Client: How does an antibody grip a surface where greasy side chains lie among charged ones? The target is the molybdopterin synthase sulfur carrier subunit from Caldisericum exile.

Target sequence: MIKVLFFGEVKRILNKDFIEFDFTGSLSALKNELANTFPEVASVLNTCAFAVNKEYKTLNYELKGNEEVAIIPPVGGG

Starting Fv: VH: EVQLQQPGPVLVKPGASVRMSCKASGYTLSSSNMNWVKQSHGKSLEWIGIIIHRFKLIKYNQKFKGKATLTVDTSSSTAYMELNSLTSEDSAVYYCTRQDYPGGTGSSMEYWGQGTSVTVSS VL: DVVLTQTPLSLPVNIGDQASISCKSTKSLPFIAGYYLLDWYLQKPGQSPQLLIYLASKRASGVPDRFSGSGSGTDFTLKISRVEAEDLGVYYCFQSMYSRTFGSGTKLEIK

Predicted structure:
Amino acid sequence: MIKVLFFGEVKRILNKDFIEFDFTGSLSALKNELANTFPEVASVLNTCAFAVNKEYKTLNYELKGNEEVAIIPPVGGG
Amino acid sequence: EVQLQQPGPVLVKPGASVRMSCKASGYTLSSSNMNWVKQSHGKSLEWIGIIIHRFKLIKYNQKFKGKATLTVDTSSSTAYMELNSLTSEDSAVYYCTRQDYPGGTGSSMEYWGQGTSVTVSS
Amino acid sequence: DVVLTQTPLSLPVNIGDQASISCKSTKSLPFIAGYYLLDWYLQKPGQSPQLLIYLASKRASGVPDRFSGSGSGTDFTLKISRVEAEDLGVYYCFQSMYSRTFGSGTKLEIK
């Protein structure tokens, strides 16, 4: 069970603070599942940084379970 | 093969509620989605909402918030939609439909049930 | 909210004719991940809707190549190069970027 926190434009578009579900795989696989499930955020997701338990990780990071993933869009203009 | 089975026509009285089912086979409903679509006689299609059980996520068309309630029973692979406070404007065919994912269709509804006709009569 | 307006509302054709159906959006649809989130559905008489075109221009599985979709921004078009009898029904465009909305519908009929 991982917890995925949404911020900024992703949070606004999805109108949701977070989701929790069972997931196995990399942050890249997680991003792809979210982009395919919510195509309206696919472009924004490509601009986001991913933090696991408050530490930024590359998309190659493998989730270990029971982790908190923050999806952080860039700040600034549009 | 994905199949979505919906019950036949129902007749209901104004002010009542109705809950209609959509039994899914050929995929795992607990890890996928179900959309609902309304078609009033002689009118266009209207998207009602989507439930994605895996994410505990329900999104509604604003027009149907408070009117429709979407749920899923994973043990029976059945999605449900309940409509409350029925009026003649709720008389329509209601489709359940599933987005095909993965495969690039995204939010496209590739699999459709046959529809349940709801008639609200006084 | 986004409104999709289709023209014409009714399109009478002869078998073998080319048909063209317009879908106009009140809000420009953005180019998302290389595509537009705009679909076309056909509802044949007495049947459920069926997906024809997705991502503005991609044919769904089993859809003949006489069907093609194009467009960008606010203006999208479905074309049928040679209408056949099984193409009769109502065509709907559908957008999924701003909530999810269907177009007004275009009835394709012979004669």
């Amino acid at each position: 069970m991982i917890k995925v926190l949404f911020f900024g434009e992703v949070k606004r578009i999805l109108n949701k603070d977070f989701i929790e579900f069972d997931f196995t795989g990399s942050l890249s696989a997680l991003k792809n599942e979210l982009a395919n499930t919510f195509p309206e955020v696919a472009s924004v997701l490509n601009t986001c940084a991913f933090a696991v338990n408050k530490e930024y990780k590359t998309l190659n990071y493998e989730l270990k379970g029971n982790e908190e993933v923050a999806i952080i869009p860039p700040v600034g203009g549009g | 093969e994905v199949q979505l089975q919906q019950p036949g026509p129902v007749l209901v009285k104004p002010g009542a509620s109705v809950r209609m089912s959509c039994k899914a086979s050929g995929y795992t409903l607990s890890s996928s989605n179900m959309n609902w679509v309304k078609q009033s006689h002689g009118k266009s299609l209207e998207w009602i909402g989507i439930i994605i059980h895996r994410f505990k996520l329900i999104k509604y068309n604003q027009k149907f918030k408070g009117k429709a309630t979407l749920t899923v029973d994973t043990s029976s692979s059945t999605a449900y939609m309940e409509l409350n406070s029925l009026t003649s404007e709720d008389s329509a065919v209601y489709y359940c439909t599933r987005q095909d994912y993965p495969g690039g269709t995204g939010s496209s509804m590739e699999y459709w049930g046959q529809g349940t006709s709801v008639t609200v009569s006084s | 909210d986004v409104v999709l307006t289709q023209t014409p509302l009714s399109l009478p054709v002869n078998i073998g004719d080319q048909a063209s159906i317009s879908c106009k959006s009140t809000k420009s649809l953005p180019f998302i991940a290389g595509y537009y989130l705009l679909d076309w559905y056909l509802q044949k008489p007495g049947q459920s809707p069926q997906l024809l075109i997705y991502l503005a221009s991609k044919r769904a599985s089993g859809v003949p190549d006489r069907f093609s979709g194009s467009g960008s921004g606010t203006d999208f078009t479905l074309k049928i190069s040679r209408v056949e009898a099984e193409d009769l029904g109502v065509y709907y465009c559908f957008q999924s970027m701003y909530s999810r909305t269907f177009g007004s519908g275009t009835k394709l009929e012979i004669k």

Consultant: It has to cover nonpolar patches without leaving buried polar groups unpaired. Every structure and outcome here is computed, with each substitution judged from a predicted interface rather than measured. Numbering runs sequentially along each chain, and the starting Fv is our first baseline.

Client: What does light I32R do? The isoleucine grazes target P39, A42 and S43.

Consultant: It is predicted to impair binding. No reliable pose emerges, perhaps because a long, charged side chain suits this small, uncharged patch poorly.

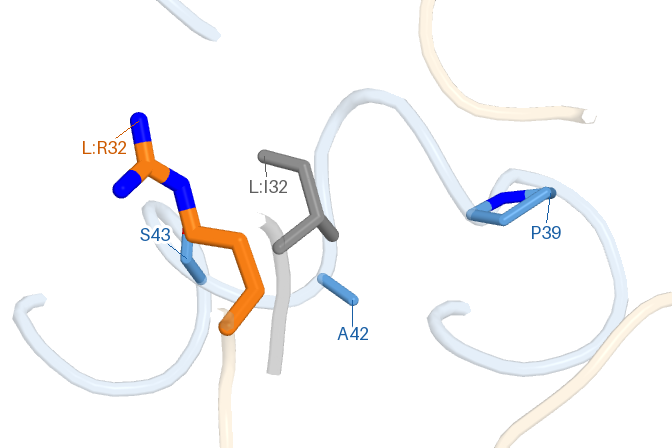
Light I32R near target P39, A42 and S43, with the old side chain gray, the new one orange and target residues blue. The close-ups each come from a single predicted structure, whose polar contacts are dashed; only those that persist from model to model count as bonds in the text.

Client: Heavy S107 rests against target P39. What about S107A?

Consultant: Predicted binding is essentially unchanged, so the baseline stays. Alanine only brushes P39, and the hydroxyl seems dispensable.

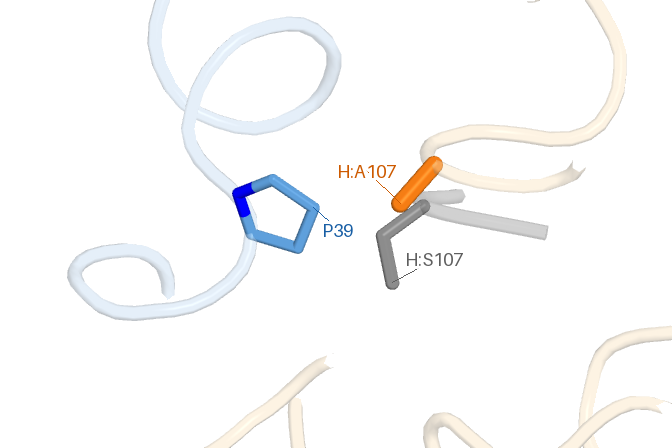
Heavy S107A beside target P39.

Client: Suppose heavy Y101N joins light M97E, where the old residues lie against target N36 and E40, respectively.

Consultant: The modelled interface deteriorates sharply, leaving no dependable pose. Losing the ring or putting an acid beside E40 could each be responsible.

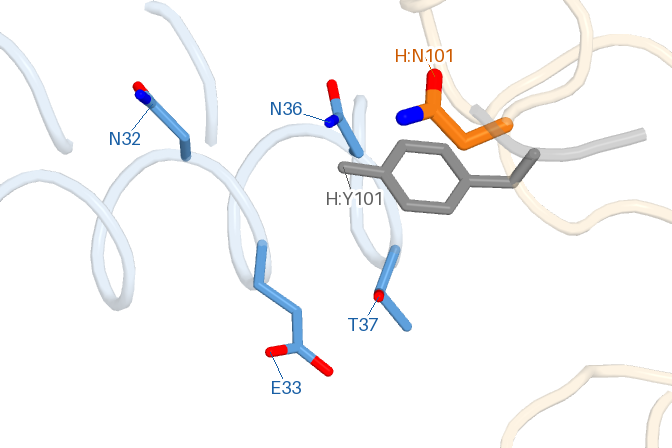
Heavy Y101N with target N32, E33, N36 and T37.

Client: And heavy Y101L with light L37I? The tyrosine meets target N36, the leucine target P39.

Consultant: This mutant is predicted to bind far worse, and its placement is uncertain. Both new residues are hydrophobic, so shape may matter, though I cannot assign the loss to either.

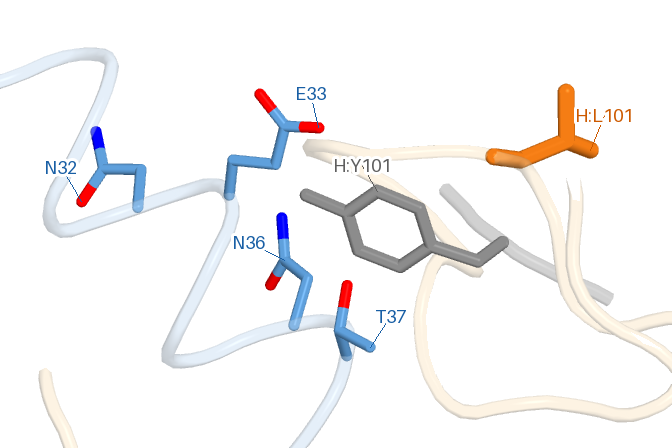
Heavy Y101L with target N32, E33, N36 and T37.

Client: Heavy N33 has no consistent target contact. What happens with N33L?

Consultant: The modelled interface improves, making this the baseline. Leucine grazes target T37, and heavy I52 now packs there too. A nonpolar neighbour may help enclose the threonine's methyl group.

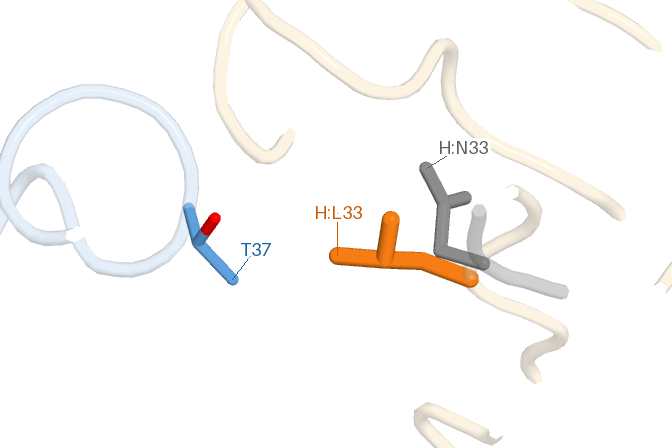
Heavy N33L beside target T37.

Client: How does heavy R54S fare? The arginine lies on target F21, hydrogen-bonds to the D22 backbone and forms a salt bridge with E33.

Consultant: It is predicted to impair binding severely. No convincing pose remains, presumably because serine has neither the reach nor the charge for those jobs.

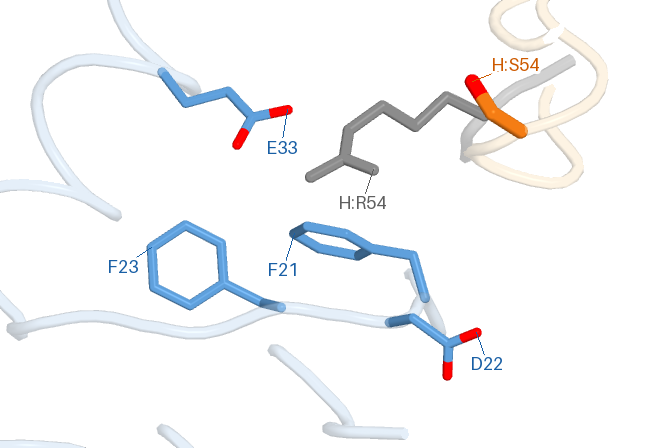
Heavy R54S, laid onto the earlier pose, with target F21, D22, F23 and E33.

Client: Heavy F55 nestles among target I19, F21, E33, L34, T37 and F38. What about F55Y?

Consultant: This mutant is predicted to bind better and becomes the baseline. The ring keeps its hydrophobic neighbours, and the tyrosine hydrogen-bonds to E33 and T37, although heavy I52 loses T37. The hydroxyl probably satisfies the polar rim of a greasy pocket.

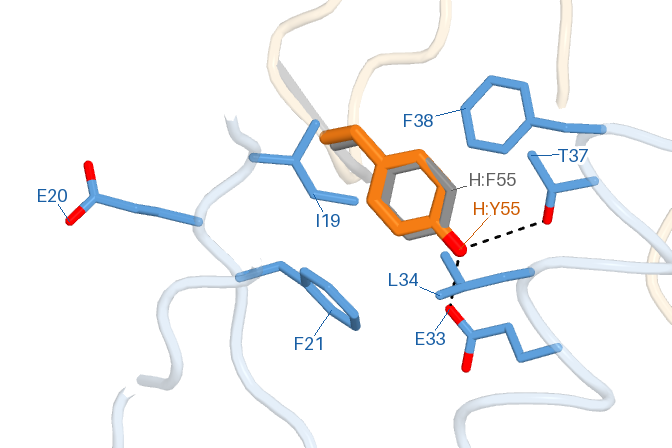
Heavy F55Y among target I19, E20, F21, E33, L34, T37 and F38.

Client: What does heavy Y101R do on its own, replacing the ring near target N36 and T37?

Consultant: The modelled interface deteriorates greatly, with no trustworthy pose. Despite the acidic target E33 nearby, a flexible cation apparently cannot substitute for the aromatic ring.

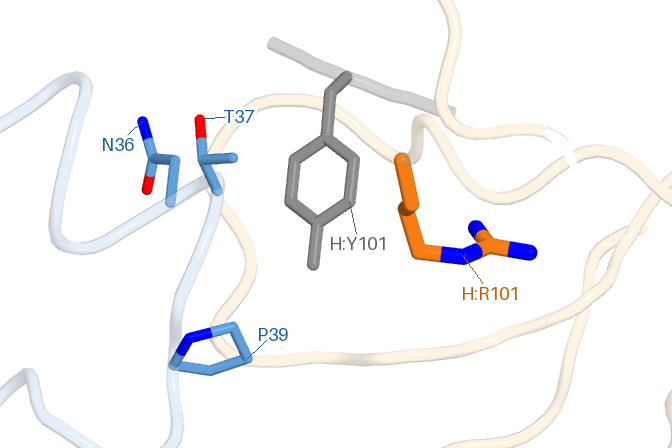
Heavy Y101R, laid onto the earlier pose, with target N36, T37 and P39.

Client: Consider heavy L57F with heavy G104N. The leucine touches target K16 and F38, while the glycine has no lasting contact.

Consultant: Together they are predicted to improve binding, and both enter the baseline. Phenylalanine keeps the same partners, N104 finds none, and heavy K59 gains a hydrogen bond to the target I13 backbone. The ring may cover F38 better, but an effect of N104 on its loop is also possible.

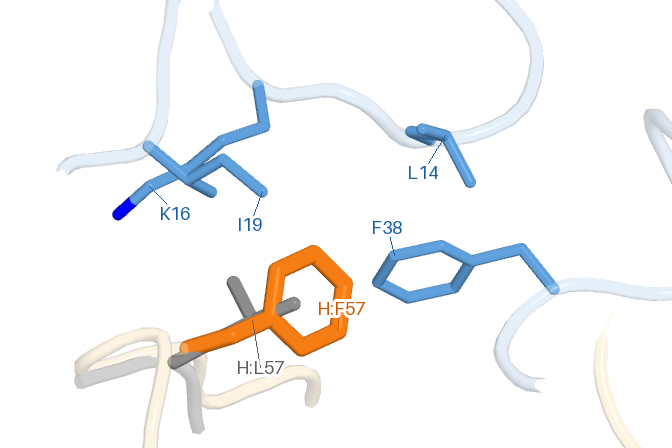
Heavy L57F with target L14, K16, I19 and F38.

Client: Heavy G106 just skims target P39. What follows from G106V?

Consultant: The modelled interface improves, so valine joins the baseline. It packs against P39, plausibly filling space beside that nonpolar ring. Heavy P102 gains packing on target T37, and the heavy G103 backbone hydrogen-bonds to target N36. Meanwhile, heavy Y101, light A33 and light L37 give up contacts with target T37, S43 and E40, respectively.

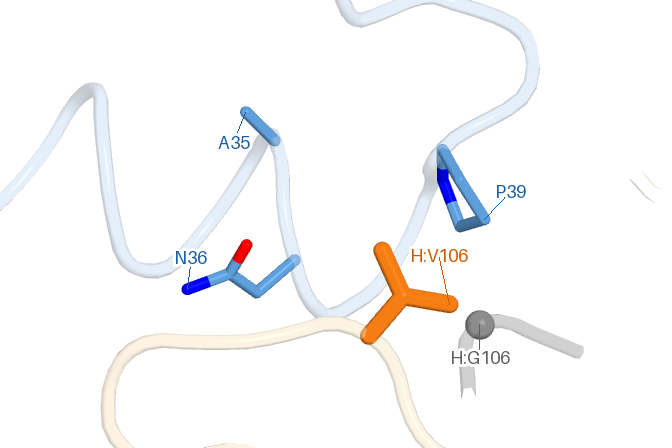
Heavy G106V with target A35, N36 and P39.

Client: And heavy G103T, at the glycine making that backbone bond to target N36?

Consultant: Predicted binding holds about level, and we keep glycine. Threonine only grazes N36, so the bond seems not to be essential.

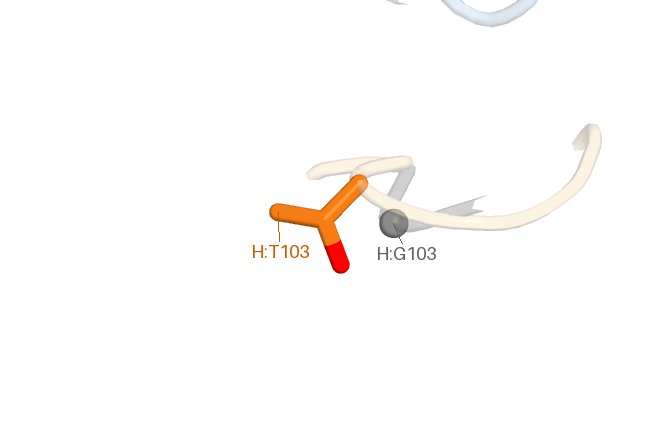
Heavy G103T, with no target residue close enough to draw.

Client: What about heavy Y101F with light F31H? The tyrosine now hydrogen-bonds to target E33, and the light phenylalanine has no regular contact.

Consultant: The pair is predicted to bind better and becomes the baseline. F101 packs against E33, while light H31 finds no steady partner. The hydroxyl may be unnecessary because heavy R54 and Y55 already engage E33, but neither substitution can take sole credit.

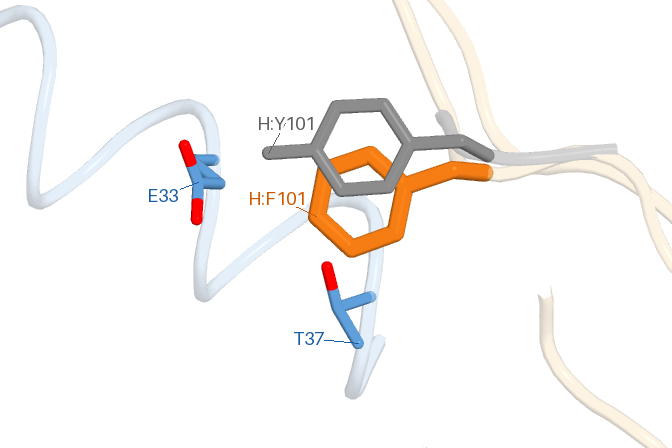
Heavy Y101F with target E33 and T37.

Client: Take heavy Y55W with heavy F57Y. Y55 fills its pocket and bonds to target E33, while F57 lies on target K16 and F38.

Consultant: The mutant is predicted to bind much worse. Both positions keep their partners, and Y57 adds a hydrogen bond to the target L14 backbone. Heavy L33 picks up target T37, and light L37 target E40. However, heavy F101 loses E33, and heavy P102 loses N36 and T37. The extra bulk may displace that loop, though either substitution could be responsible.

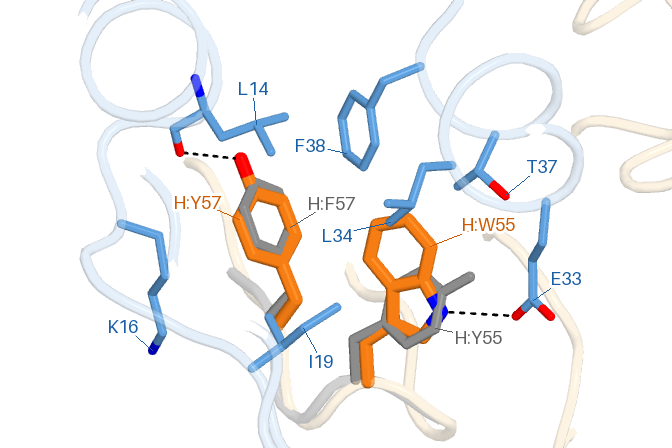
Heavy Y55W and F57Y with target L14, K16, I19, E33, L34, T37 and F38.

Client: How about heavy R54Y, replacing the arginine that engages target F21, D22 and E33?

Consultant: The modelled interface deteriorates drastically, and no credible pose is found. A ring might cover F21 but cannot form the salt bridge. As with serine, this suggests that arginine's charge and reach matter.

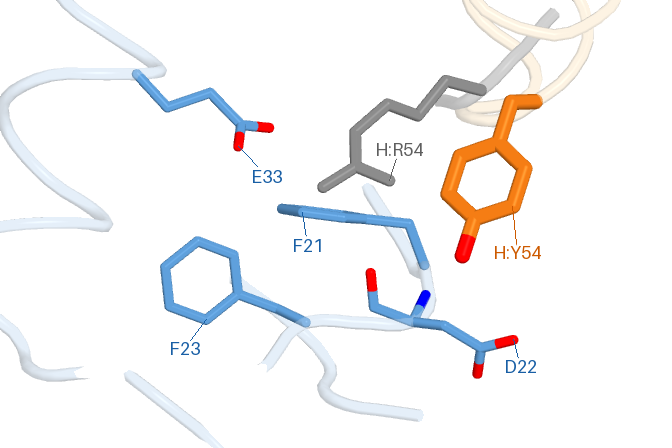
Heavy R54Y, laid onto the earlier pose, with target F21, D22, F23 and E33.

Client: Heavy P102 sits against target N36 and T37. What does P102N do?

Consultant: It is predicted to impair binding heavily. Asparagine makes no stable contact, and heavy Y55 loses target L34, although heavy L33 gains T37. Proline probably supplies both packing and loop rigidity.

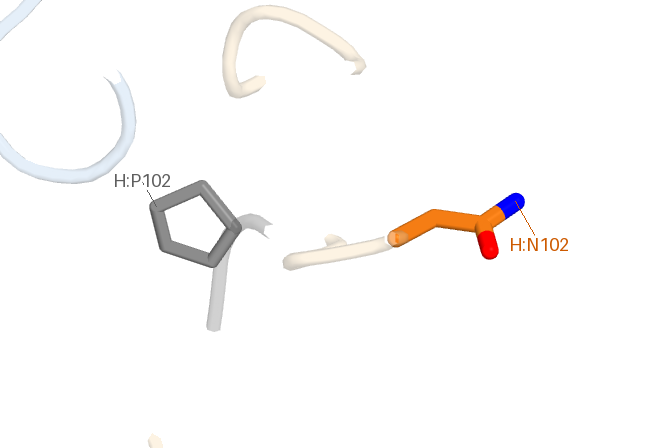
Heavy P102N, with the old binder laid onto the new pose and no target residue close enough to draw.

Client: And heavy F101W with heavy P102A, where the phenylalanine touches target E33 and the proline N36 and T37?

Consultant: That mutant is predicted to bind worse, so the baseline stands. Tryptophan packs on N36 instead, alanine has no steady contact, and light L37 gains target E40. Losing proline may again be costly, but the larger ring could also contribute.

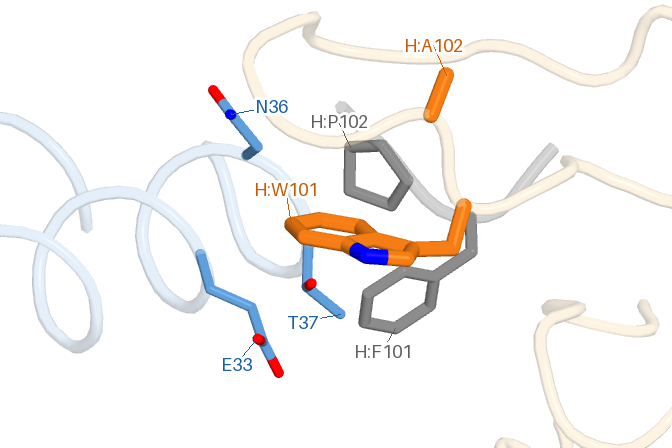
Heavy F101W and P102A with target E33, N36 and T37.

Client: Which design comes out best, then?

Consultant: The one carrying heavy N33L, F55Y, L57F, Y101F, G104N and G106V, plus light F31H. It is predicted to bind far better than the start, with a confidently modelled interface.

Final Fv: VH: EVQLQQPGPVLVKPGASVRMSCKASGYTLSSSLMNWVKQSHGKSLEWIGIIIHRYKFIKYNQKFKGKATLTVDTSSSTAYMELNSLTSEDSAVYYCTRQDFPGNTVSSMEYWGQGTSVTVSS VL: DVVLTQTPLSLPVNIGDQASISCKSTKSLPHIAGYYLLDWYLQKPGQSPQLLIYLASKRASGVPDRFSGSGSGTDFTLKISRVEAEDLGVYYCFQSMYSRTFGSGTKLEIK

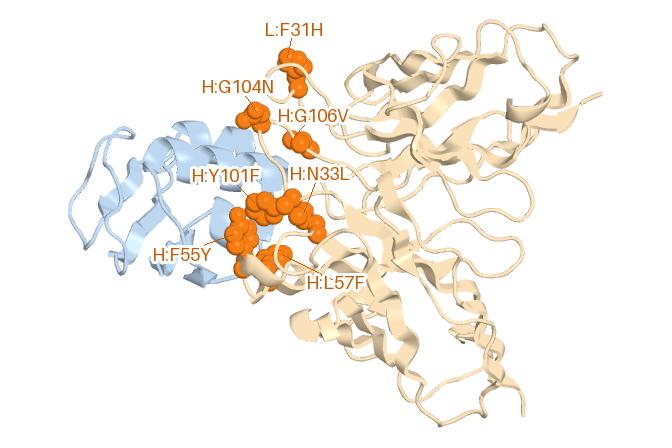
The final complex, with the target pale blue, the binder pale orange and side chains that differ from the start as orange spheres.

Client: What does this target want from a binder?

Consultant: The predictions favor an interface carried mainly by the heavy chain. R54 supplies a long cation for target F21, D22 and E33. Y55 puts a ring into the pocket of target I19, F21, L34 and F38, with a hydroxyl for E33. Hydrophobic I52 and F57 cover target F38, and leucine suits heavy position 33.

They also favor a six-membered aromatic ring at heavy 101, proline at heavy 102 against target N36 and T37, and valine at heavy 106 against target P39. Light L37 and M97 add packing on target P39 and E40.

They argue against replacing heavy R54 or P102, placing arginine at heavy 101 or light 32, and enlarging heavy 55 and 57 together, even for an extra hydrogen bond.